Client: The target is the plasmid stabilization system protein ParE from an unclassified Roseateles, possibly just one domain of it: MKVAFSRVAQTELFDILIRIFHENPFAARKMRKEFFRKLSLLAFQPGLGTRGEDFETRETFVKGRYRIVYRVEDEVLWIARIIHTARLWPPG

The starting minibinder has 67 residues: NDEEKKELIKEFVEAVKRLLGDPSPELIRRIKRKLIELAKKRGGSPSSIESVPRWIERAFGVPVTVQ

Predicted starting complex, target first:
């Protein structure tokens, strides 16, 4: 199915990749390929993610660091957010 | 070297374009600004830095349909 990004998600993904590119262009290429792979897989099998905060959204992760919030609407995979997950795991 | 750095930047922009499809005008302006900043930090020549906006406009100003 087709993948579409919200304006916010477009900016979020670019900001992630350009920051990595600034530090190491090779790492940015690797991370971009991971995002492409995950999005391609979601477009084929959107049930892979877990239910998000509301009933219409789902979530999945890239490398355990970035959360993709998405929904499927009219055979379009709509990417609503791409969020750096800083809170991996509070002790409590 | 400078040629290798330019090729990495070009590859990055083309790959981002393929991944995002049709970015908003606001995002295109942000891409230009960030790449100019990057070129300055890497010690790019004035002519290399000056060419970045035009190159970005060319890359995103012509619609590319990706299947």
């Amino acid at each position: 199915m087709k993948v579409a990004f919200s304006r916010v998600a477009q900016t979020e993904l670019f900001d992630i990749l350009i920051r990595i590119f600034h530090e190491n262009p090779f790492a940015a290429r690797k991370m971009r390929k991971e995002f492409f792979r995950k999005l391609s897989l979601l477009a084929f099998q959107p049930g892979l993610g877990t239910r998000g905060e509301d009933f219409e959204t789902r979530e999945t992760f890239v490398k355990g660091r970035y959360r993709i919030v998405y929904r499927v609407e009219d055979e379009v995979l709509w990417i609503a957010r791409i969020i750096h997950t800083a809170r991996l795991w509070p002790p409590g | 070297n400078d040629e290798e750095k330019k090729e990495l930047i070009k590859e990055f922009v083309e790959a981002v374009k393929r991944l995002l499809g049709d970015p908003s005008p606001e995002l295109i302006r942000r891409i230009k600004r960030k790449l100019i900043e990057l070129a300055k930090k890497r010690g790019g020549s004035p002519s290399s830095i000056e060419s970045v906006p035009r190159w970005i406009e060319r890359a995103f100003g012509v619609p590319v349909t990706v299947q």

Where do they meet?

Consultant: All structures and binding effects here are predictions, not measurements. Two binder helices and their connecting loop cover a mostly helical face of the target. That face offers hydrophobic L13, F14, L17, I18, F21 and F36, along with polar Q10 and H22 and charged D15, R29 and R32.

Client: Taking the best design so far as each round's parent, could F12V give the binder a tighter hold?

Consultant: No, the predicted hold is far looser. Binder F12, in the first helix, rests against the target's F14, L17, I18 and F21. Valine is probably too short to fill that space, and the variant has no reliable docked arrangement.

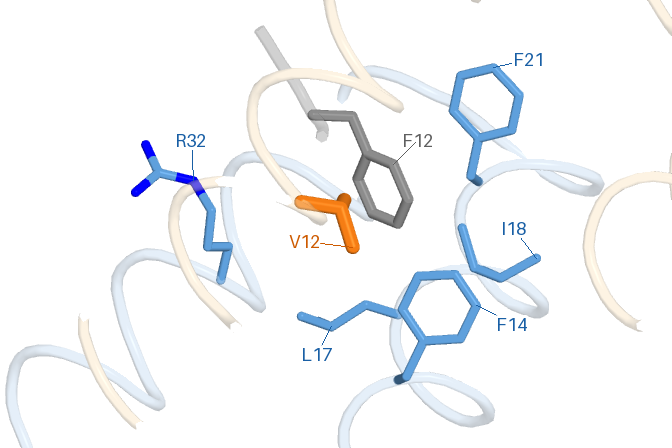
F12V beside target F14, L17, I18, F21 and R32, with the old side chain gray, the new one orange and target residues blue. Dashes in these pictures mark polar contacts in a single prediction; some don't hold up in repeat predictions, and the text doesn't count them.

Client: Is it true that A15M, in the same helix, would leave binding unaffected?

Consultant: No, predicted binding drops. Alanine touches target R32. Methionine keeps that contact and reaches target A28, while binder L19 also meets R32. Added contacts don't explain a loss, though the spot may have little room for a long side chain.

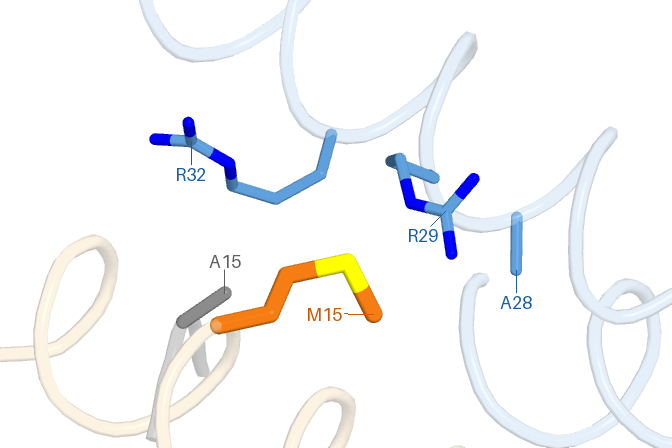
A15M with target A28, R29 and R32.

Client: How does P23E alter the interaction?

Consultant: The predicted interaction is diminished. This proline, in the binder's connecting loop, only grazes target Q10, and with glutamate the binder's placement becomes uncertain. So faint a contact explains little; the added charge or lost rigidity might matter.

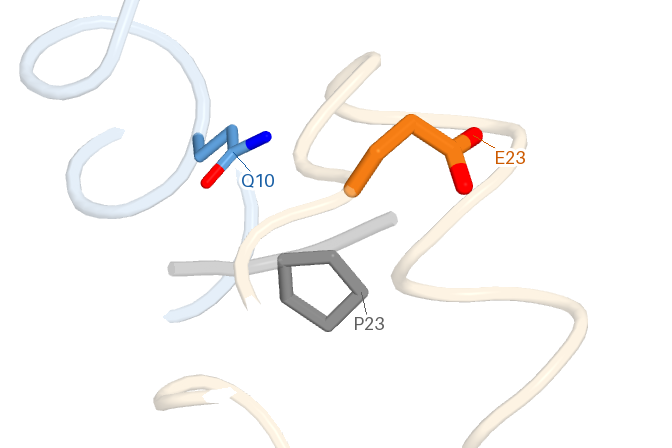
P23E, overlaid on the parent's pose, with target Q10.

Client: What happens to binding if we go with E11Q?

Consultant: It is predicted to get much weaker. Binder E11, in the first helix, forms a salt bridge with target R29. Glutamine has a similar size but is neutral, and no dependable pose emerges, suggesting that the charge matters.

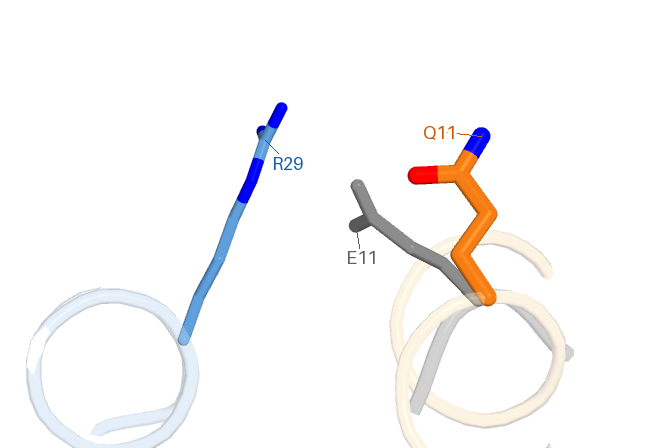
E11Q with target R29.

Client: For F12Y, which way does binding move?

Consultant: Sharply downward in the prediction, with no convincing bound pose. Tyrosine keeps the ring that lies among target F14, L17, I18 and F21, but adds a hydroxyl, which may be hard to accommodate in such oily surroundings.

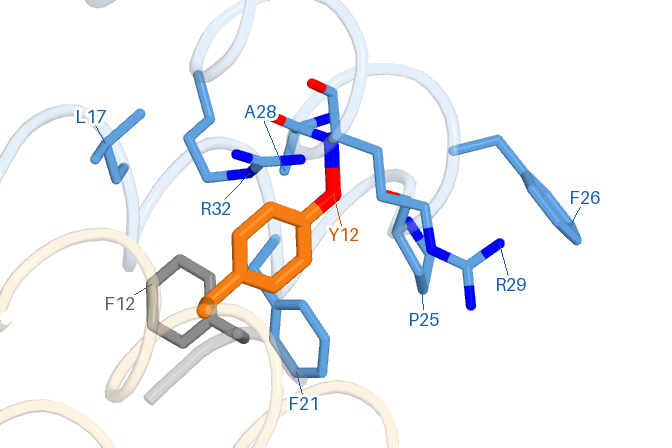
F12Y with target L17, F21, P25, F26, A28, R29 and R32.

Client: With F12E, would the binder hold on more firmly?

Consultant: No, far less firmly, as modelled, and its position is unresolved. Glutamate removes the ring from that same hydrophobic patch and offers a charge, which is probably costly to bury.

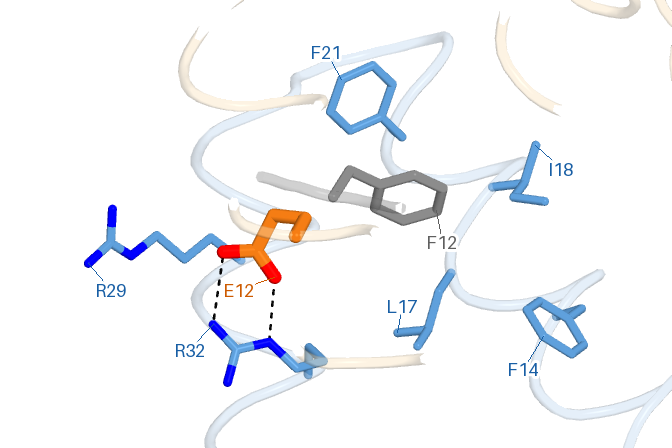
F12E with target F14, L17, I18, F21, R29 and R32.

Client: Could E11D tighten the hold?

Consultant: No, the computed hold is much looser, without a trustworthy pose. Aspartate keeps the negative charge but is one carbon shorter. Together with E11Q, this suggests the bridge to target R29 needs both charge and reach.

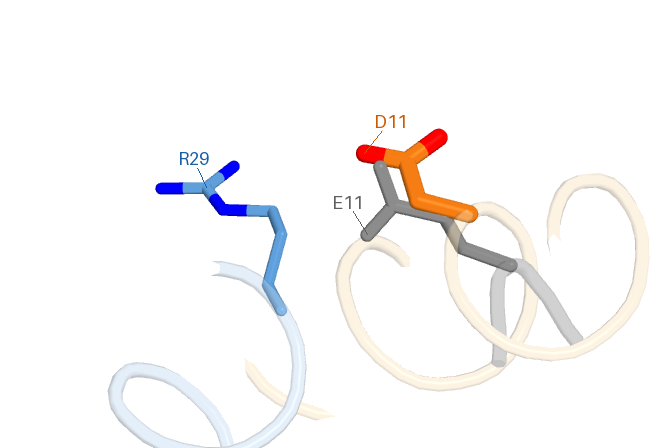
E11D with target R29.

Client: Would I31M leave binding unaffected?

Consultant: No, predicted binding rises, making this the new parent. In the binder's second helix, both isoleucine and methionine lean on target F14. The flexible, unbranched methionine may fit the ring better. Binder L19 also gains target R32, but that happens with A15M too, so it is a doubtful explanation.

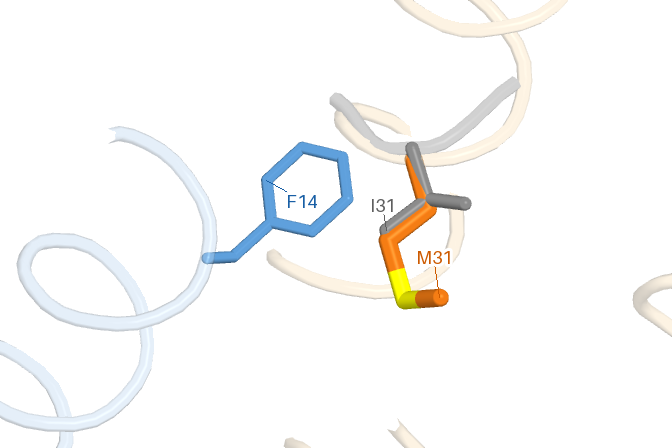
I31M with target F14.

Client: What does A15R do to the interaction?

Consultant: It diminishes it, according to the prediction. The arginine still touches target R32, as alanine does, but brings positive charges together. Binder L19 loses R32, and binder L35 loses target I18. Since methionine also fares poorly here, bulk may be a problem alongside repulsion.

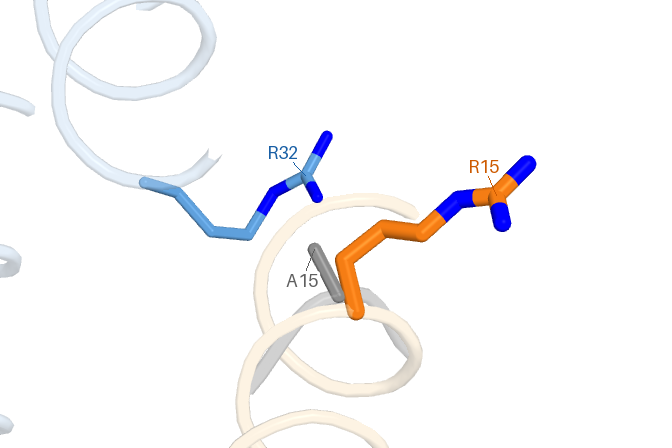
A15R with target R32.

Client: And what happens with L27M?

Consultant: Predicted binding is roughly unchanged, so the parent stays. This second-helix leucine contacts target Q10 and F14, and methionine adds T11. Binder L35 gains target F14 and binder L38 gains I18, while L19 loses R32. Either hydrophobic side chain seems to serve.

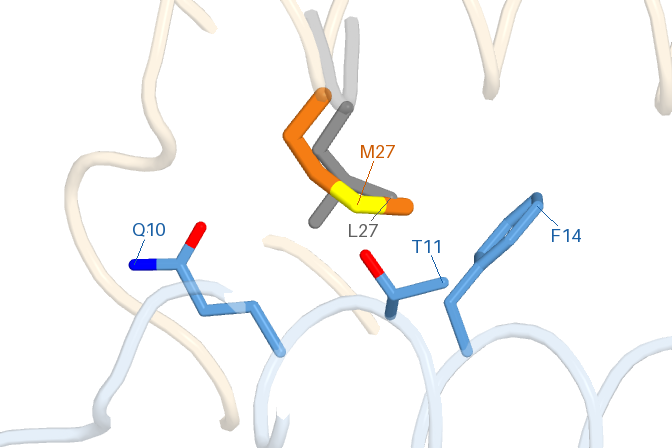
L27M with target Q10, T11 and F14.

Client: In which direction does L38F take binding?

Consultant: Upward: predicted binding improves, and the change joins I31M in the parent. Late in the second helix, leucine meets target F21 and H22, and the larger ring extends to P25. Binder R30 gains target F14, and binder K34 gains I18 and a backbone hydrogen bond with H22, although binder I9 leaves F21. The benefit may come from the ring, these surrounding shifts, or both.

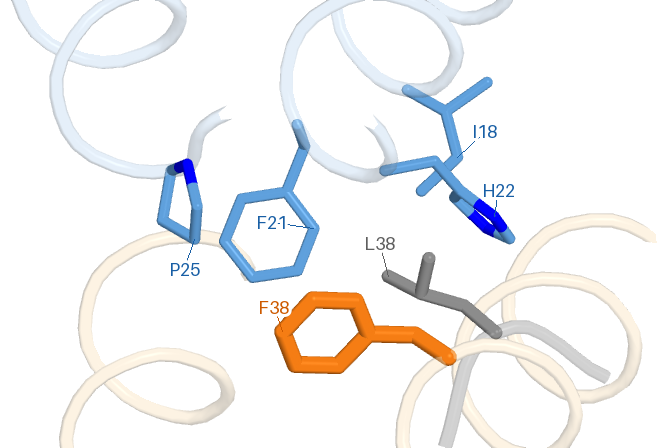
L38F with target I18, F21, H22 and P25.

Client: Would L19N make the binder hold more firmly?

Consultant: No, the expected hold is far weaker. Binder L19, toward the end of the first helix, nestles among target L13, R32, F35 and F36. Asparagine retains only F36. Binder L20 also loses target Q10, while binder S24 picks up R7. A polar amide appears ill suited to this largely hydrophobic pocket.

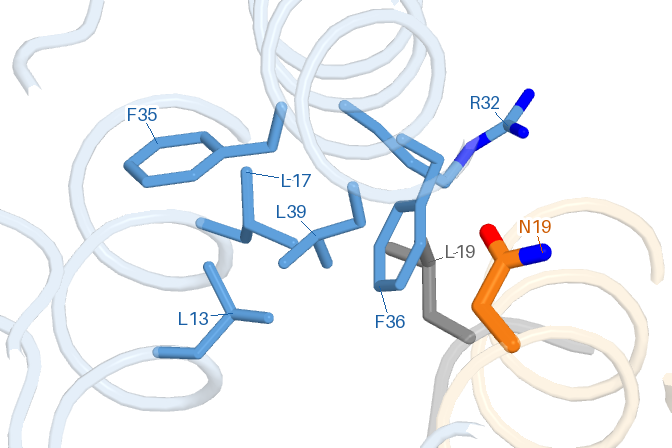
L19N with target L13, L17, R32, F35, F36 and L39.

Client: Could L19W give a tighter hold?

Consultant: No, a looser one is predicted, though the loss is smaller than with asparagine. Tryptophan also keeps only target F36, and binder S24 loses its backbone hydrogen bond with Q10. Gains elsewhere, including a salt bridge from binder E11 to target R32, don't compensate. The pocket seems to select for shape as well as hydrophobicity.

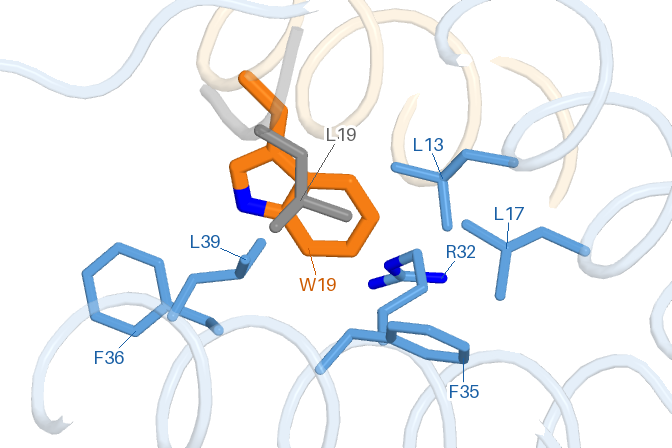
L19W with target L13, L17, R32, F35, F36 and L39.

Client: Is it true that R42W would leave binding unaffected?

Consultant: Yes, essentially unaffected in the prediction, and it isn't kept. Binder R42, in the loop after the second helix, merely brushes the target from F21 to P25, and tryptophan finds no lasting partner. A few contacts appear elsewhere, but this position seems peripheral.

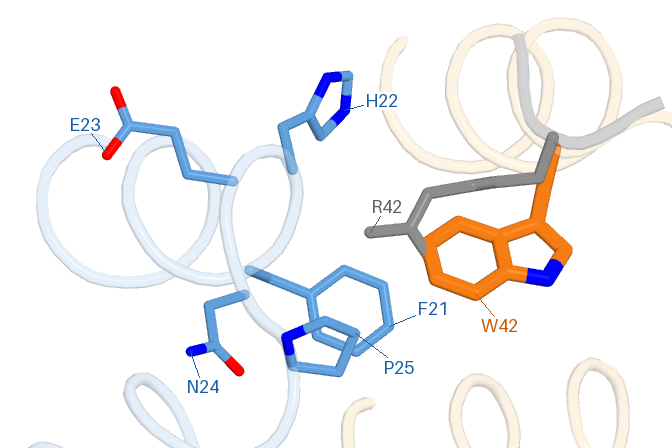
R42W with target F21, H22, E23, N24 and P25.

Client: How does F38V alter the interaction?

Consultant: It leaves the predicted strength about the same, so F38 stays. Valine keeps target F21 and H22 and trades P25 for I18. The contacts that binder R30 and K34 gained with L38F disappear, but binder I9 regains target F21, D22 bonds to Q10 through the backbone, and K41 meets H22. These may offset each other, so a ring doesn't look essential.

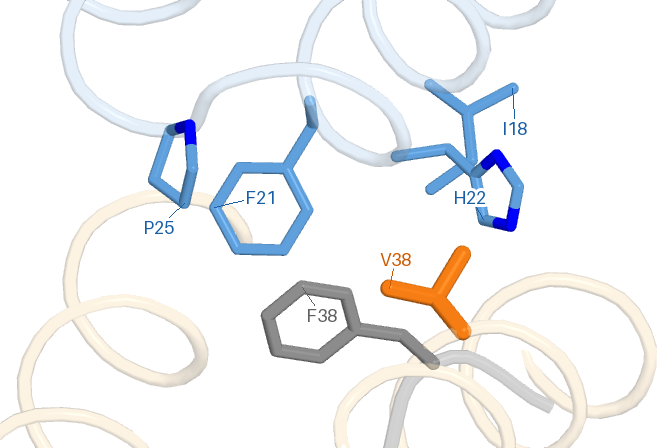
F38V with target I18, F21, H22 and P25.

Client: What happens if we go with F12Y on this parent, which carries I31M and L38F?

Consultant: Predicted binding gets weaker, though less drastically than in the earlier round. Here tyrosine has a defined position, touching target L17, I18 and F21 and hydrogen bonding to the backbone of I18, but it loses F14. The new bond apparently doesn't repay the disturbed packing.

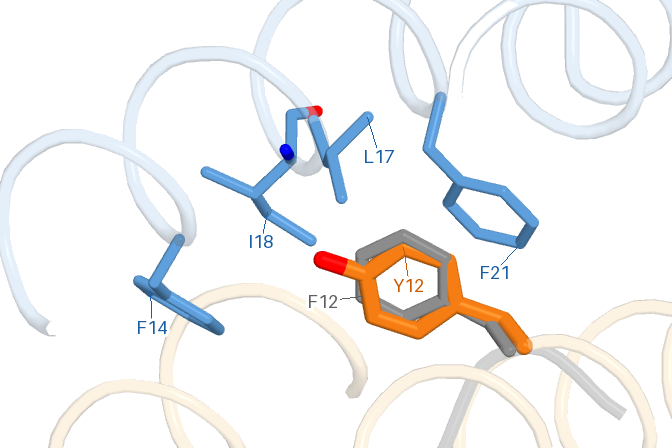
F12Y with target F14, L17, I18 and F21.

Client: For P23M, which way does binding go?

Consultant: Upward in the prediction, and the change is kept. Methionine settles against target Q10, which proline only skims. Binder L20 and D22 gain backbone hydrogen bonds with Q10, and L20 reaches target F14, while binder S24 loses its bond with Q10 and K34 loses F14. The loop seems to reseat around Q10. Since methionine also replaces the proline, P23E's setback more likely reflects glutamate itself than lost rigidity.

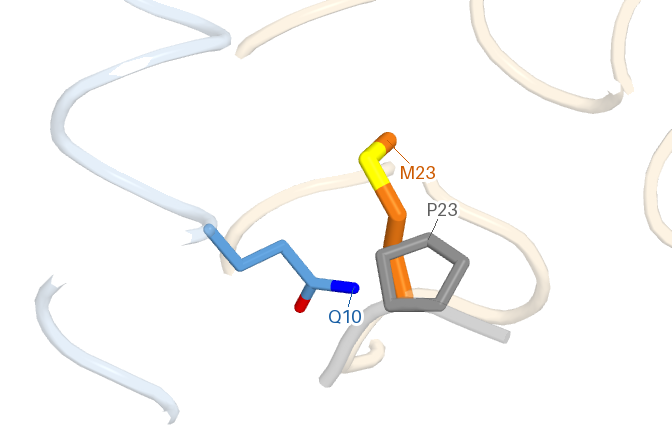
P23M with target Q10.

Client: Which design comes out best overall?

Consultant: The one combining P23M, I31M and L38F: NDEEKKELIKEFVEAVKRLLGDMSPELIRRMKRKLIEFAKKRGGSPSSIESVPRWIERAFGVPVTVQ

It is predicted to bind far better than the starting design, with a confidently modelled interface.

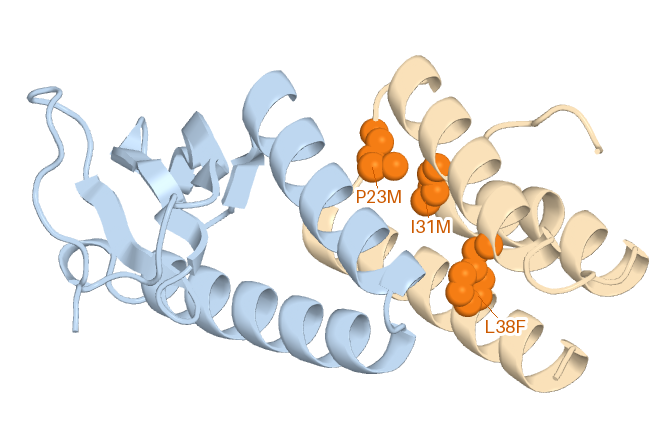
The final complex, with the target pale blue, the binder pale orange and the side chains that differ from the start as orange spheres.

Client: So what does this target want from a binder?

Consultant: The predictions favor well-fitted hydrophobic side chains and a precisely placed charge. The binder's first helix supplies phenylalanine at 12 for target F14, L17, I18 and F21, leucine at 19 for target L13, F35 and F36, and glutamate at 11 for target R29. Alanine is preferred at 15, beside target R32.

In the loop and second helix, the predictions favor methionine at 23 against target Q10 and at 31 against F14. Position 38, by target F21 and H22, does best with phenylalanine or, about equally, valine. Position 27 accepts leucine or methionine, and 42 appears to matter little.

They argue against a smaller, hydroxyl-bearing or charged residue at 12, a neutral or shorter one at 11, long side chains at 15, polar or oversized ones at 19, and glutamate at 23. Extra contacts alone are no guarantee of better predicted binding.